The binder covered a patch on a glyoxalase/bleomycin resistance/dioxygenase superfamily protein where strands, a helix and a loop presented several phenylalanines and a methionine, alongside polar and charged residues. The binder itself was a helical miniprotein of 88 residues.

Target sequence: MSAKKNNFAIVSIAPILVRRCHKQAGNRPYPTRPPNLPSSRQGIAMSDQPKIFVNLAVKNLDRAVAFYTQLGYTFNAKFTDENATCMIVGENIFVMLLVEPFFQSFTKKSICDTSKSVEALLGLLAESREKVDELVEKAIAAGAVIPKEPTDYGFMYQRSYEDLDGHTWEVFYMDPNAEPHAAQQ

Starting binder: SAFPYLVNMPVRMMLNGVEDEPEETAKRVREAGDKLAEAAANGESVETLKKLLAELREAAEGAESPKMKKKTAKGIAVAQEEIEEEEQ

In silico complex, binder last:
Amino acid sequence: MSAKKNNFAIVSIAPILVRRCHKQAGNRPYPTRPPNLPSSRQGIAMSDQPKIFVNLAVKNLDRAVAFYTQLGYTFNAKFTDENATCMIVGENIFVMLLVEPFFQSFTKKSICDTSKSVEALLGLLAESREKVDELVEKAIAAGAVIPKEPTDYGFMYQRSYEDLDGHTWEVFYMDPNAEPHAAQQ
Amino acid sequence: SAFPYLVNMPVRMMLNGVEDEPEETAKRVREAGDKLAEAAANGESVETLKKLLAELREAAEGAESPKMKKKTAKGIAVAQEEIEEEEQ
């Protein structure tokens, strides 16, 4: 219990997952399904998979929705009103876009001024160098700020963009066949 | 799963949408909704959340303004749906 050094990650995920699924007798929320099921399905028990909801403050919700729509994202109408929406990034990956007054209701701390500070870097794995470029070029066309030049280490290709509210995305591809010979500086 | 969040968030969105409504029903809805949102955030049982949702539904029965009707109906329906999915 006290040896959970990665508690901040486990705490934000584990309590939710445990309450969703059937409990095992053990103290870890692993699937209770017997191993005689097809092995590929045992690692994909949808109700036990962690989900992430990244909350981002926006100054204008319609503007933010228009930006991400141009990038090809869609939204969950159940979690949408004039002050918030749920962007679907992946099967278990969601971004809540909240207007600043609503975002502020969740915390006593100041909302980050992204013109002067970096709140977080959101990494997004893409399938290829071409997919990295495709997404970032759509972001540019939608008005994104490009904070730095592309980086290509051979084993990893990365491009970054800031959305219209200054939230930073790092889109990258990892070449599984590349030698990790990169001249790290 | 994300069950506590999936109940808490739609209730918080509903409450934000009716925060300044002057109706006496709005006051009752805010009080009942705050209880449900807090219970969801605290990871309380499905049984407790169902009871508090029923109280919120009862508080919302008096809604007369279109805004109150729309916001409460949506928040309650989403919360109900998430609670029912958790029971399965």

All structures and binding effects described here came from computation, not from experiment. At the start, binder helix 1 lay against the target's Phe53, Phe79, Met96, Phe102 and Phe106, while helix 4 met the target loop from Ala77 to Glu82. Each design was made from, and compared with, the best one so far, called the parent.

The first design carried M13A. The binder's Met13, in helix 1, had rested against target residues Phe79, Thr80, Asp81, Ala84 and Phe102. The predicted effect was strongly negative, and no reliable binding pose emerged. Alanine was probably too short to fill the space between the target's loop and helix.

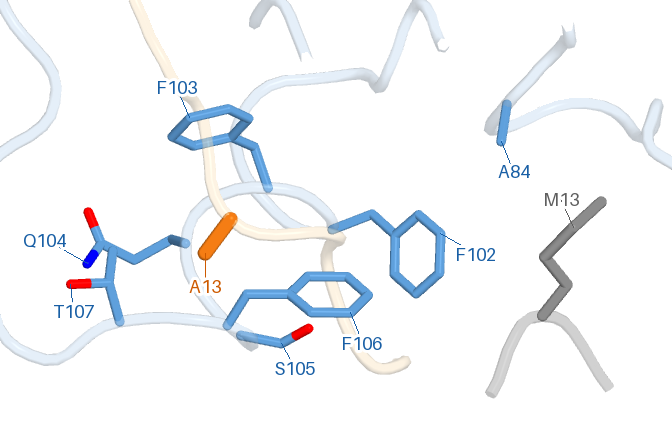
M13A laid onto the parent's pose near target Ala84, Phe102 and Phe106, with the old side chain gray, the new one orange and target residues blue. Only one of the repeated predictions is pictured each time, with dashes for its possible hydrogen bonds; the text counts only contacts that most of the models share.

M13S/N16A/E86A changed the same methionine, along with Asn16, which had touched the target's Phe102, and Glu86 in helix 4, which had no lasting contact. This design ranked far worse and could not be placed with confidence. Losing the methionine's bulk may have been enough, although the other swaps could have contributed.

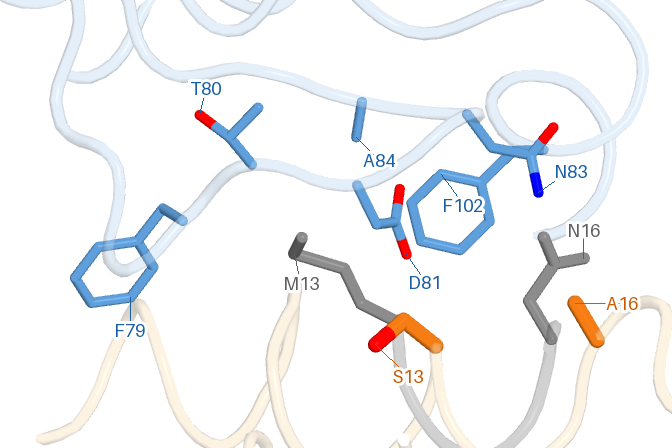
M13S and N16A laid onto the parent's pose near target Phe79, Asn83, Ala84 and Phe102.

In P10A/N16T/V78T, the old residues were Pro10 and Asn16 in helix 1, against target Phe79 and Phe102 respectively, and Val78 in helix 4, against target Lys78 and Phe79. The modelled interaction got stronger, and this design became the parent. Thr16 kept Phe102 and added packing and a hydrogen bond with the target's Asn83. Ala10 only grazed Phe79, which the binder's Met9 now reached, and Thr78 kept valine's partners. The new hydrogen bond or the removal of a helix-straining proline could have helped, but this design did not separate them.

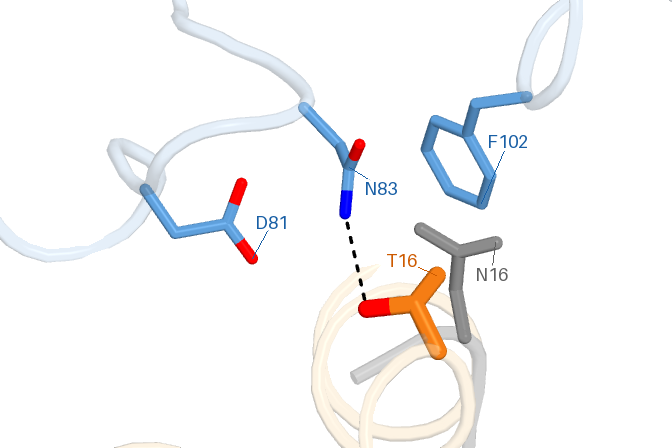
N16T beside target Asp81, Asn83 and Phe102.

Y5F/L6N/R12S altered helix 1. In the parent, Tyr5 lay on target Phe53 and hydrogen-bonded to Asn55, Leu6 touched Phe53 and Phe79, and Arg12 lay along Phe102 and Phe106 while hydrogen-bonding to the side chain and backbone of Ser105. The design was predicted to bind more weakly. In a shifted pose, Phe5 met target Leu17, Phe53 and Met96, Asn6 kept only Phe79, and Ser12 kept the rings but not Ser105. The Asn55 bond was gone, and the binder's Met9 left Phe106. Poorer cover of the aromatic patch was a plausible cause, with no single swap clearly responsible.

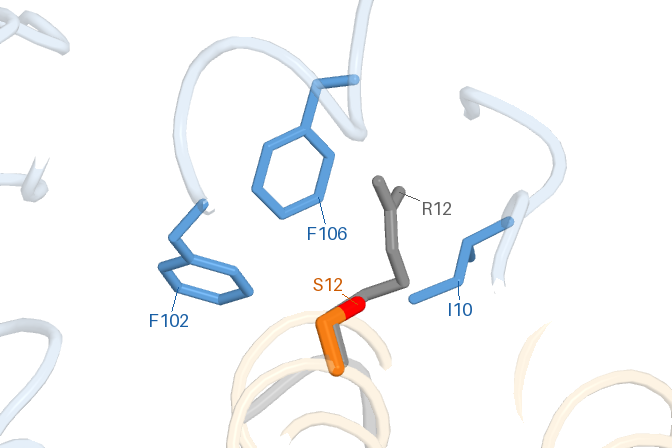
R12S near target Ile10, Phe102 and Phe106, with the parent laid onto the new pose.

L6R/M13L/E81S replaced Leu6, on target Phe53 and Phe79, Met13, between the target loop and Phe102, and Glu81 in helix 4, salt-bridged to target Lys78. It ranked worse. Arg6 lost Phe53, Leu13 kept only Phe79 and Phe102, and Ser81 offered Lys78 a hydrogen bond in place of the charge pair. Met9 again lost the target's Phe106. Branched leucine seemed unable to match methionine's reach, though any of these losses might have mattered.

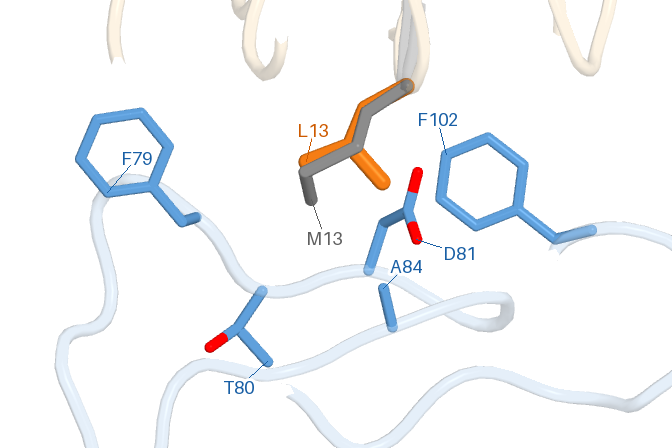
M13L among target Phe79, Thr80, Asp81, Ala84 and Phe102.

R12D reversed the charge of the binder arginine that had contacted target Phe102, Ser105 and Phe106. The modelled interaction became much weaker. Asp12 still touched both rings, but the binder moved, the Ser105 bonds disappeared, and Met9 came away from Phe106. A short carboxylate probably suited these electron-rich rings much less than a long, positive side chain did.

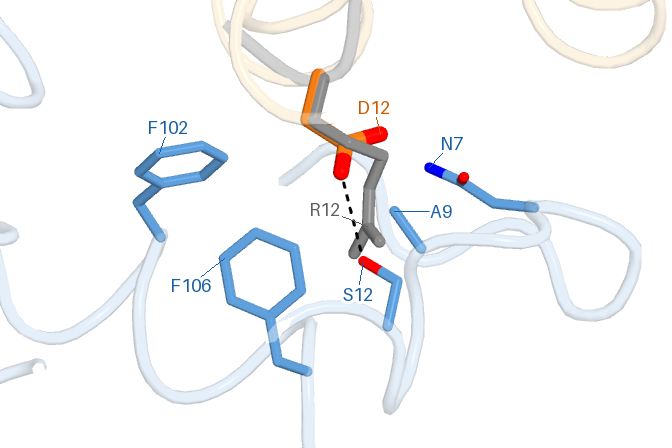
R12D near target Asn7, Ser12, Phe102 and Phe106, with the parent laid onto the new pose.

M9E changed the helix 1 methionine that sat among target Phe79, Met96, Phe102 and Phe106. Predicted binding was far weaker, with no trustworthy pose to inspect. The likely reason was the cost of stripping water from a charge in such nonpolar surroundings.

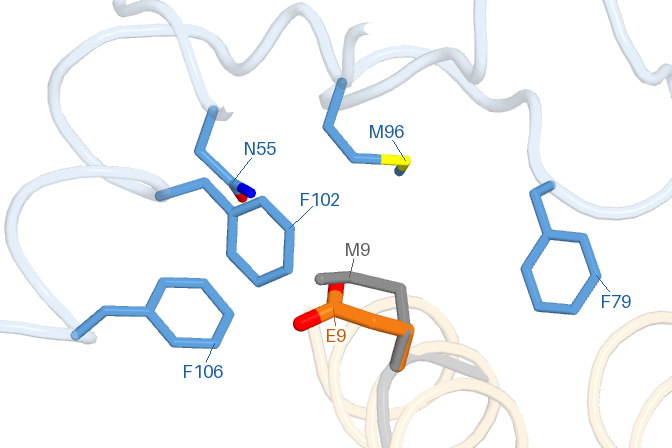
M9E laid onto the parent's pose among target Phe79, Met96, Phe102 and Phe106.

Y5I/K71Y/E82L involved both contacting helices. The binder's Tyr5 had engaged target Phe53 and Asn55, its Lys71 had formed salt bridges with target Asp81 and Glu82, and its own Glu82 had leaned on target Phe79. The design ranked far worse, and its placement was uncertain. The new side chains could supply neither tyrosine's hydrogen bond at position 5 nor lysine's charge at 71, and either loss may have contributed.

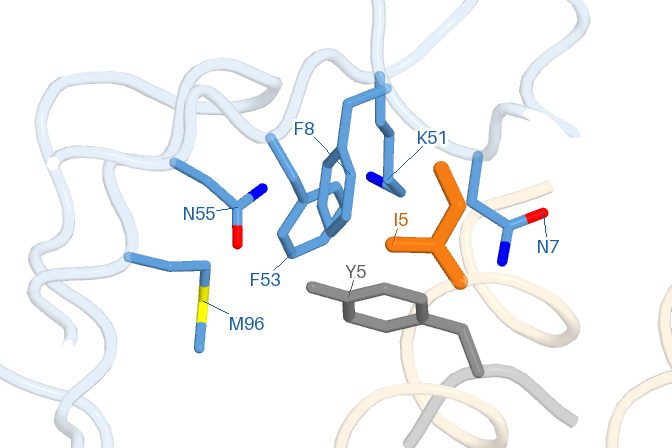
Y5I near target Lys51, Phe53, Asn55 and Met96.

L6M/K74L/E85S exchanged Leu6, on target Phe53 and Phe79, and two helix 4 residues. Lys74 had hydrogen-bonded to the backbone of target Ala77 and Thr80 and lain against Lys78, which Glu85 only brushed. The predicted effect was negative. Met6 kept both rings, but Leu74 merely skimmed the loop and Ser85 made no stable contact. The pose moved, costing a hydrogen bond from Arg12 to target Ser105 and a salt bridge from Lys67 to target Glu82. Leucine's inability to bond to the loop backbone was a reasonable suspect.

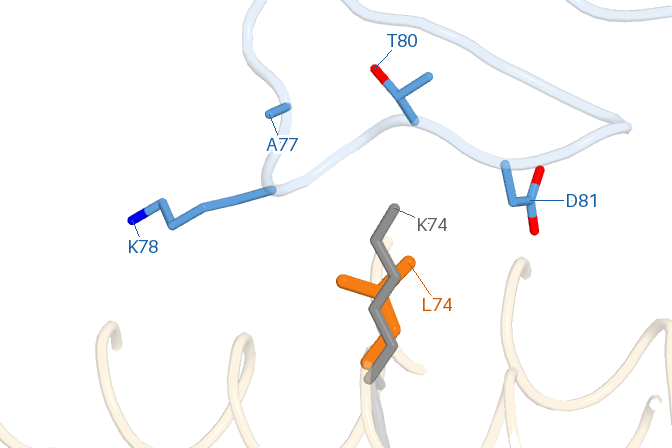
K74L beside target Ala77, Lys78, Thr80 and Asp81, with the parent laid onto the new pose.

L6Y/A10P/T16N put a ring at position 6 and restored two starting residues. Leu6 had touched target Phe53 and Phe79, Ala10 had grazed Phe79, and Thr16 had engaged Asn83 and Phe102. This design was predicted to bind much more weakly. Tyr6 kept leucine's partners and Pro10 met Phe79, but Asn16 lost Asn83, Tyr5 lost Asn55, and both Met9 and Arg12 lost Phe102. New contacts from Ala2 to target Lys51 and from Glu85 to target Lys78 did not compensate. The proline or the bulkier tyrosine may have disturbed the seating of helix 1.

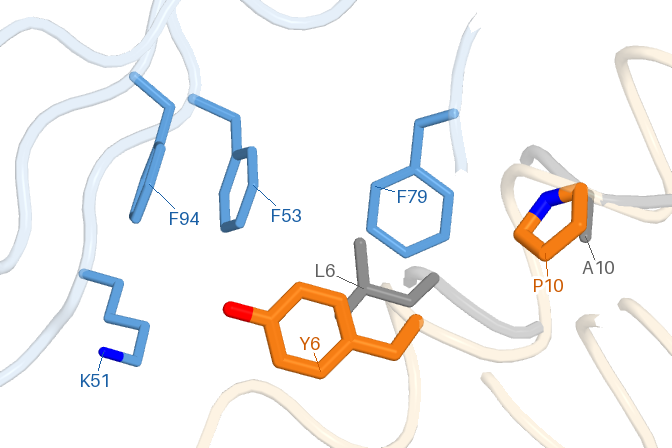
L6Y and A10P near target Lys51, Phe53, Phe79 and Phe94.

R12K again replaced the arginine that lay on target Phe102 and Phe106 and bonded to Ser105. The ranking was essentially unchanged, and the parent was kept. Lys12 held both rings in a shifted pose, without the Ser105 bonds. Set beside the aspartate and serine designs, this suggested that length and positive charge mattered more here than those hydrogen bonds.

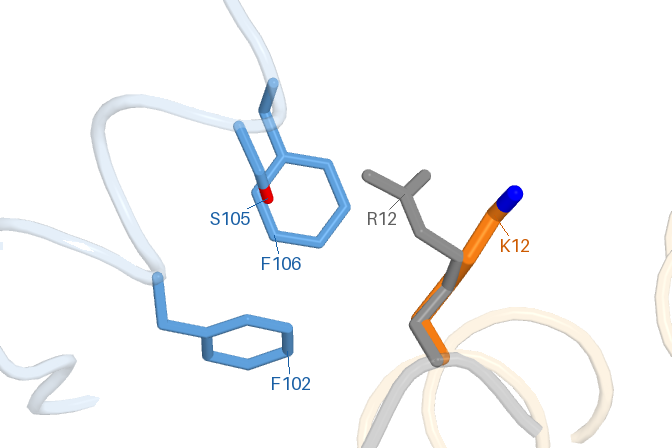
R12K beside target Phe102, Ser105 and Phe106.

T72A changed a helix 4 threonine that had no persistent contact with the target. The design was predicted to bind more tightly and became the new parent. Ala72 had no such contact either, so the interface did not explain the gain. Alanine favors helices more than threonine does, and it may have steadied the segment carrying the binder's Lys71 and Lys74.

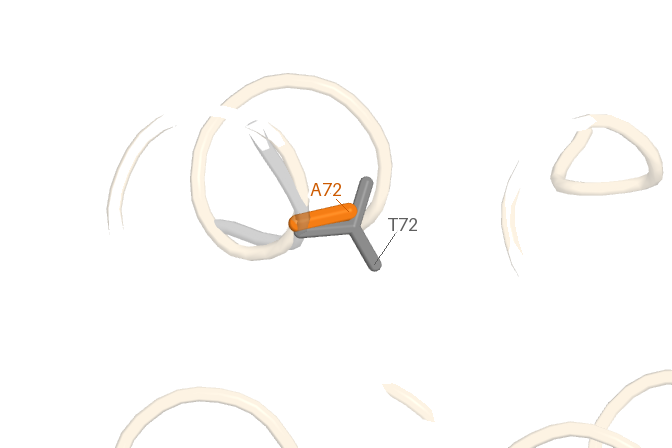
T72A with the parent laid onto the new pose and no target residue near enough to draw.

Y5Q/A41L/E82Y replaced Tyr5, the partner of target Phe53 and Asn55, Ala41 in helix 2, which had no regular partner, and the binder's Glu82, which paired with target Lys78 and touched Phe79. The predicted effect was large and negative, leaving no dependable pose. Losing the tyrosine or the salt bridge could have been responsible, as could a strain on the fold from the larger Leu41.

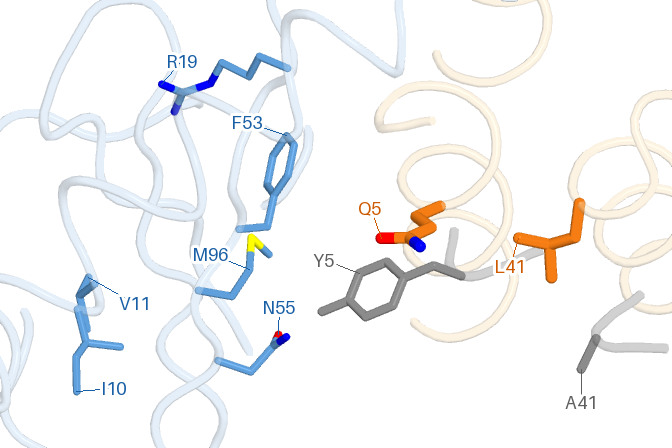
Y5Q and A41L with target residues including Arg19, Phe53, Asn55 and Met96.

E64Q removed a charge from a binder loop residue that had no lasting target contact. The modelled interaction stayed about the same, and the swap was not carried forward. Gln64 also stayed off the interface, which probably explained the indifference.

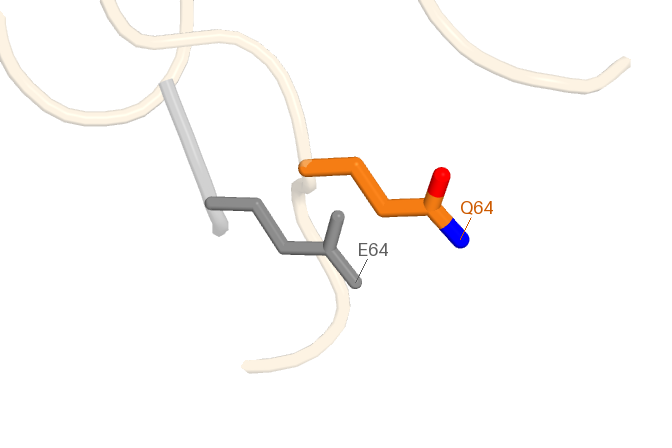
E64Q, with no target residue close enough to appear.

Y5N changed only the tyrosine that sat on target Phe53 and bonded to Asn55. It ranked worse. Asn5 found no stable partner, the pose shifted, and the binder's Ala2 lost Phe53. Asparagine could form hydrogen bonds but was apparently too short to reach.

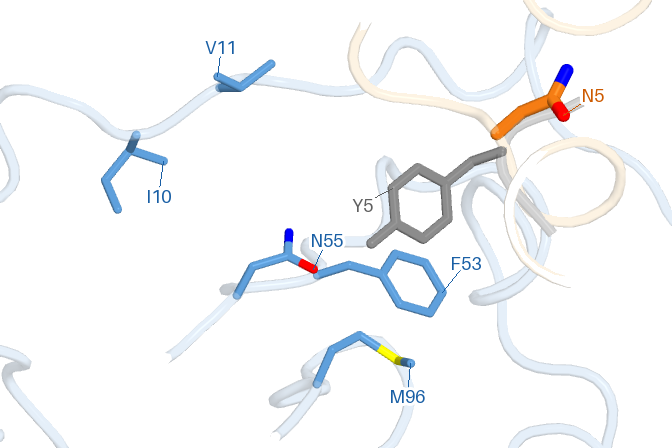
Y5N near target Phe53, Asn55 and Met96.

Y5Q put a longer amide in place of the same tyrosine, by target Phe53 and Asn55. The modelled interaction weakened. Gln5 reached Phe53 but made no bond to Asn55. Elsewhere, Ala2 gained target Lys51, and the binder's Glu82 lost Phe79. Together, the two amides suggested that this site favored a ring tipped with a hydroxyl over polarity alone.

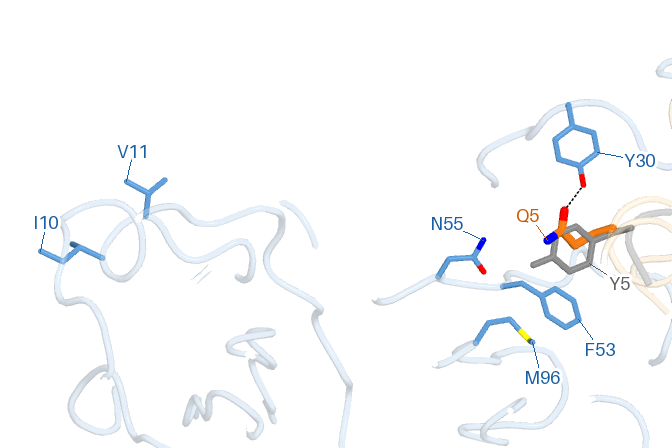
Y5Q near target Tyr30, Phe53, Asn55 and Met96.

T78V restored valine in helix 4, where the parent's Thr78 touched target Phe79. The predicted effect was neutral, so threonine stayed. Val78 contacted target Lys78 and Phe79 in a shifted pose. These similarly shaped residues seemed interchangeable, which pointed to P10A, N16T or both as the source of the earlier gain.

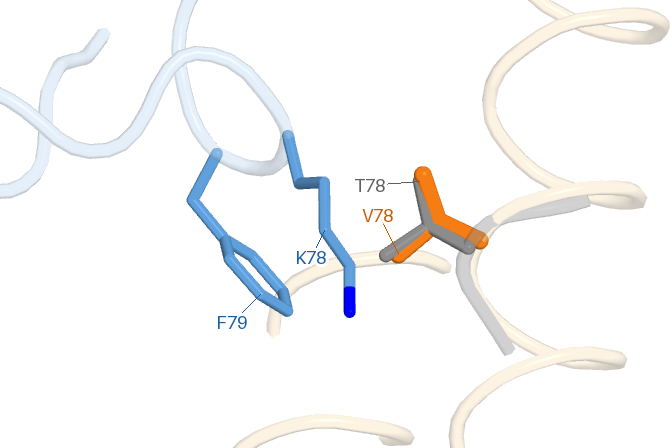
T78V beside target Lys78 and Phe79.

The best design overall carried P10A/N16T/T72A/V78T. It ranked far better than the starting binder, and its interface was predicted with confidence.

Final binder: SAFPYLVNMAVRMMLTGVEDEPEETAKRVREAGDKLAEAAANGESVETLKKLLAELREAAEGAESPKMKKKAAKGIATAQEEIEEEEQ

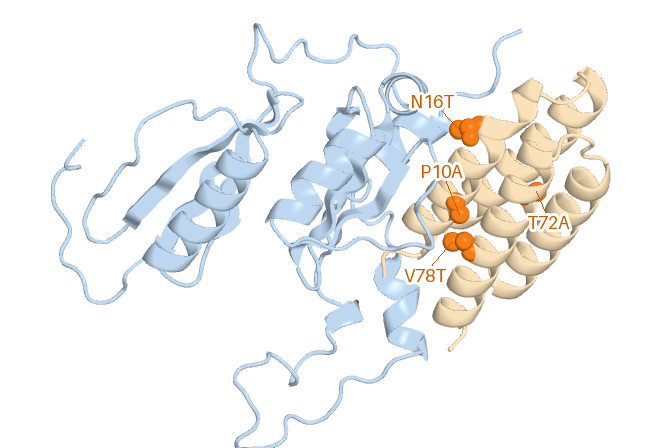
The final complex, with the target pale blue, the binder pale orange and the side chains that differ from the start as orange spheres.

Against this target, the predictions favored a helix 1 that covered the aromatic patch. That meant methionine at binder positions 9 and 13, leucine at 6, tyrosine at 5 to join target Phe53 and Asn55, and a long, positive side chain at 12 along target Phe102 and Phe106. Alanine at 10 and threonine at 16, the latter bonding to target Asn83, were favored as a pair.

On helix 4, the preferred designs matched the target loop, with Lys71 facing its acidic residues, Lys74 bonding to its backbone, and glutamates at 81, 82 and 85 around its Lys78, although none of these was changed alone. Threonine or valine served at binder position 78, and alanine was preferred at 72, outside the interface. The predictions argued against shrinking Met13, placing an acid at 9 or 12, or trading Tyr5 for an amide and, less certainly, against proline at 10 or removing the charges that faced the loop.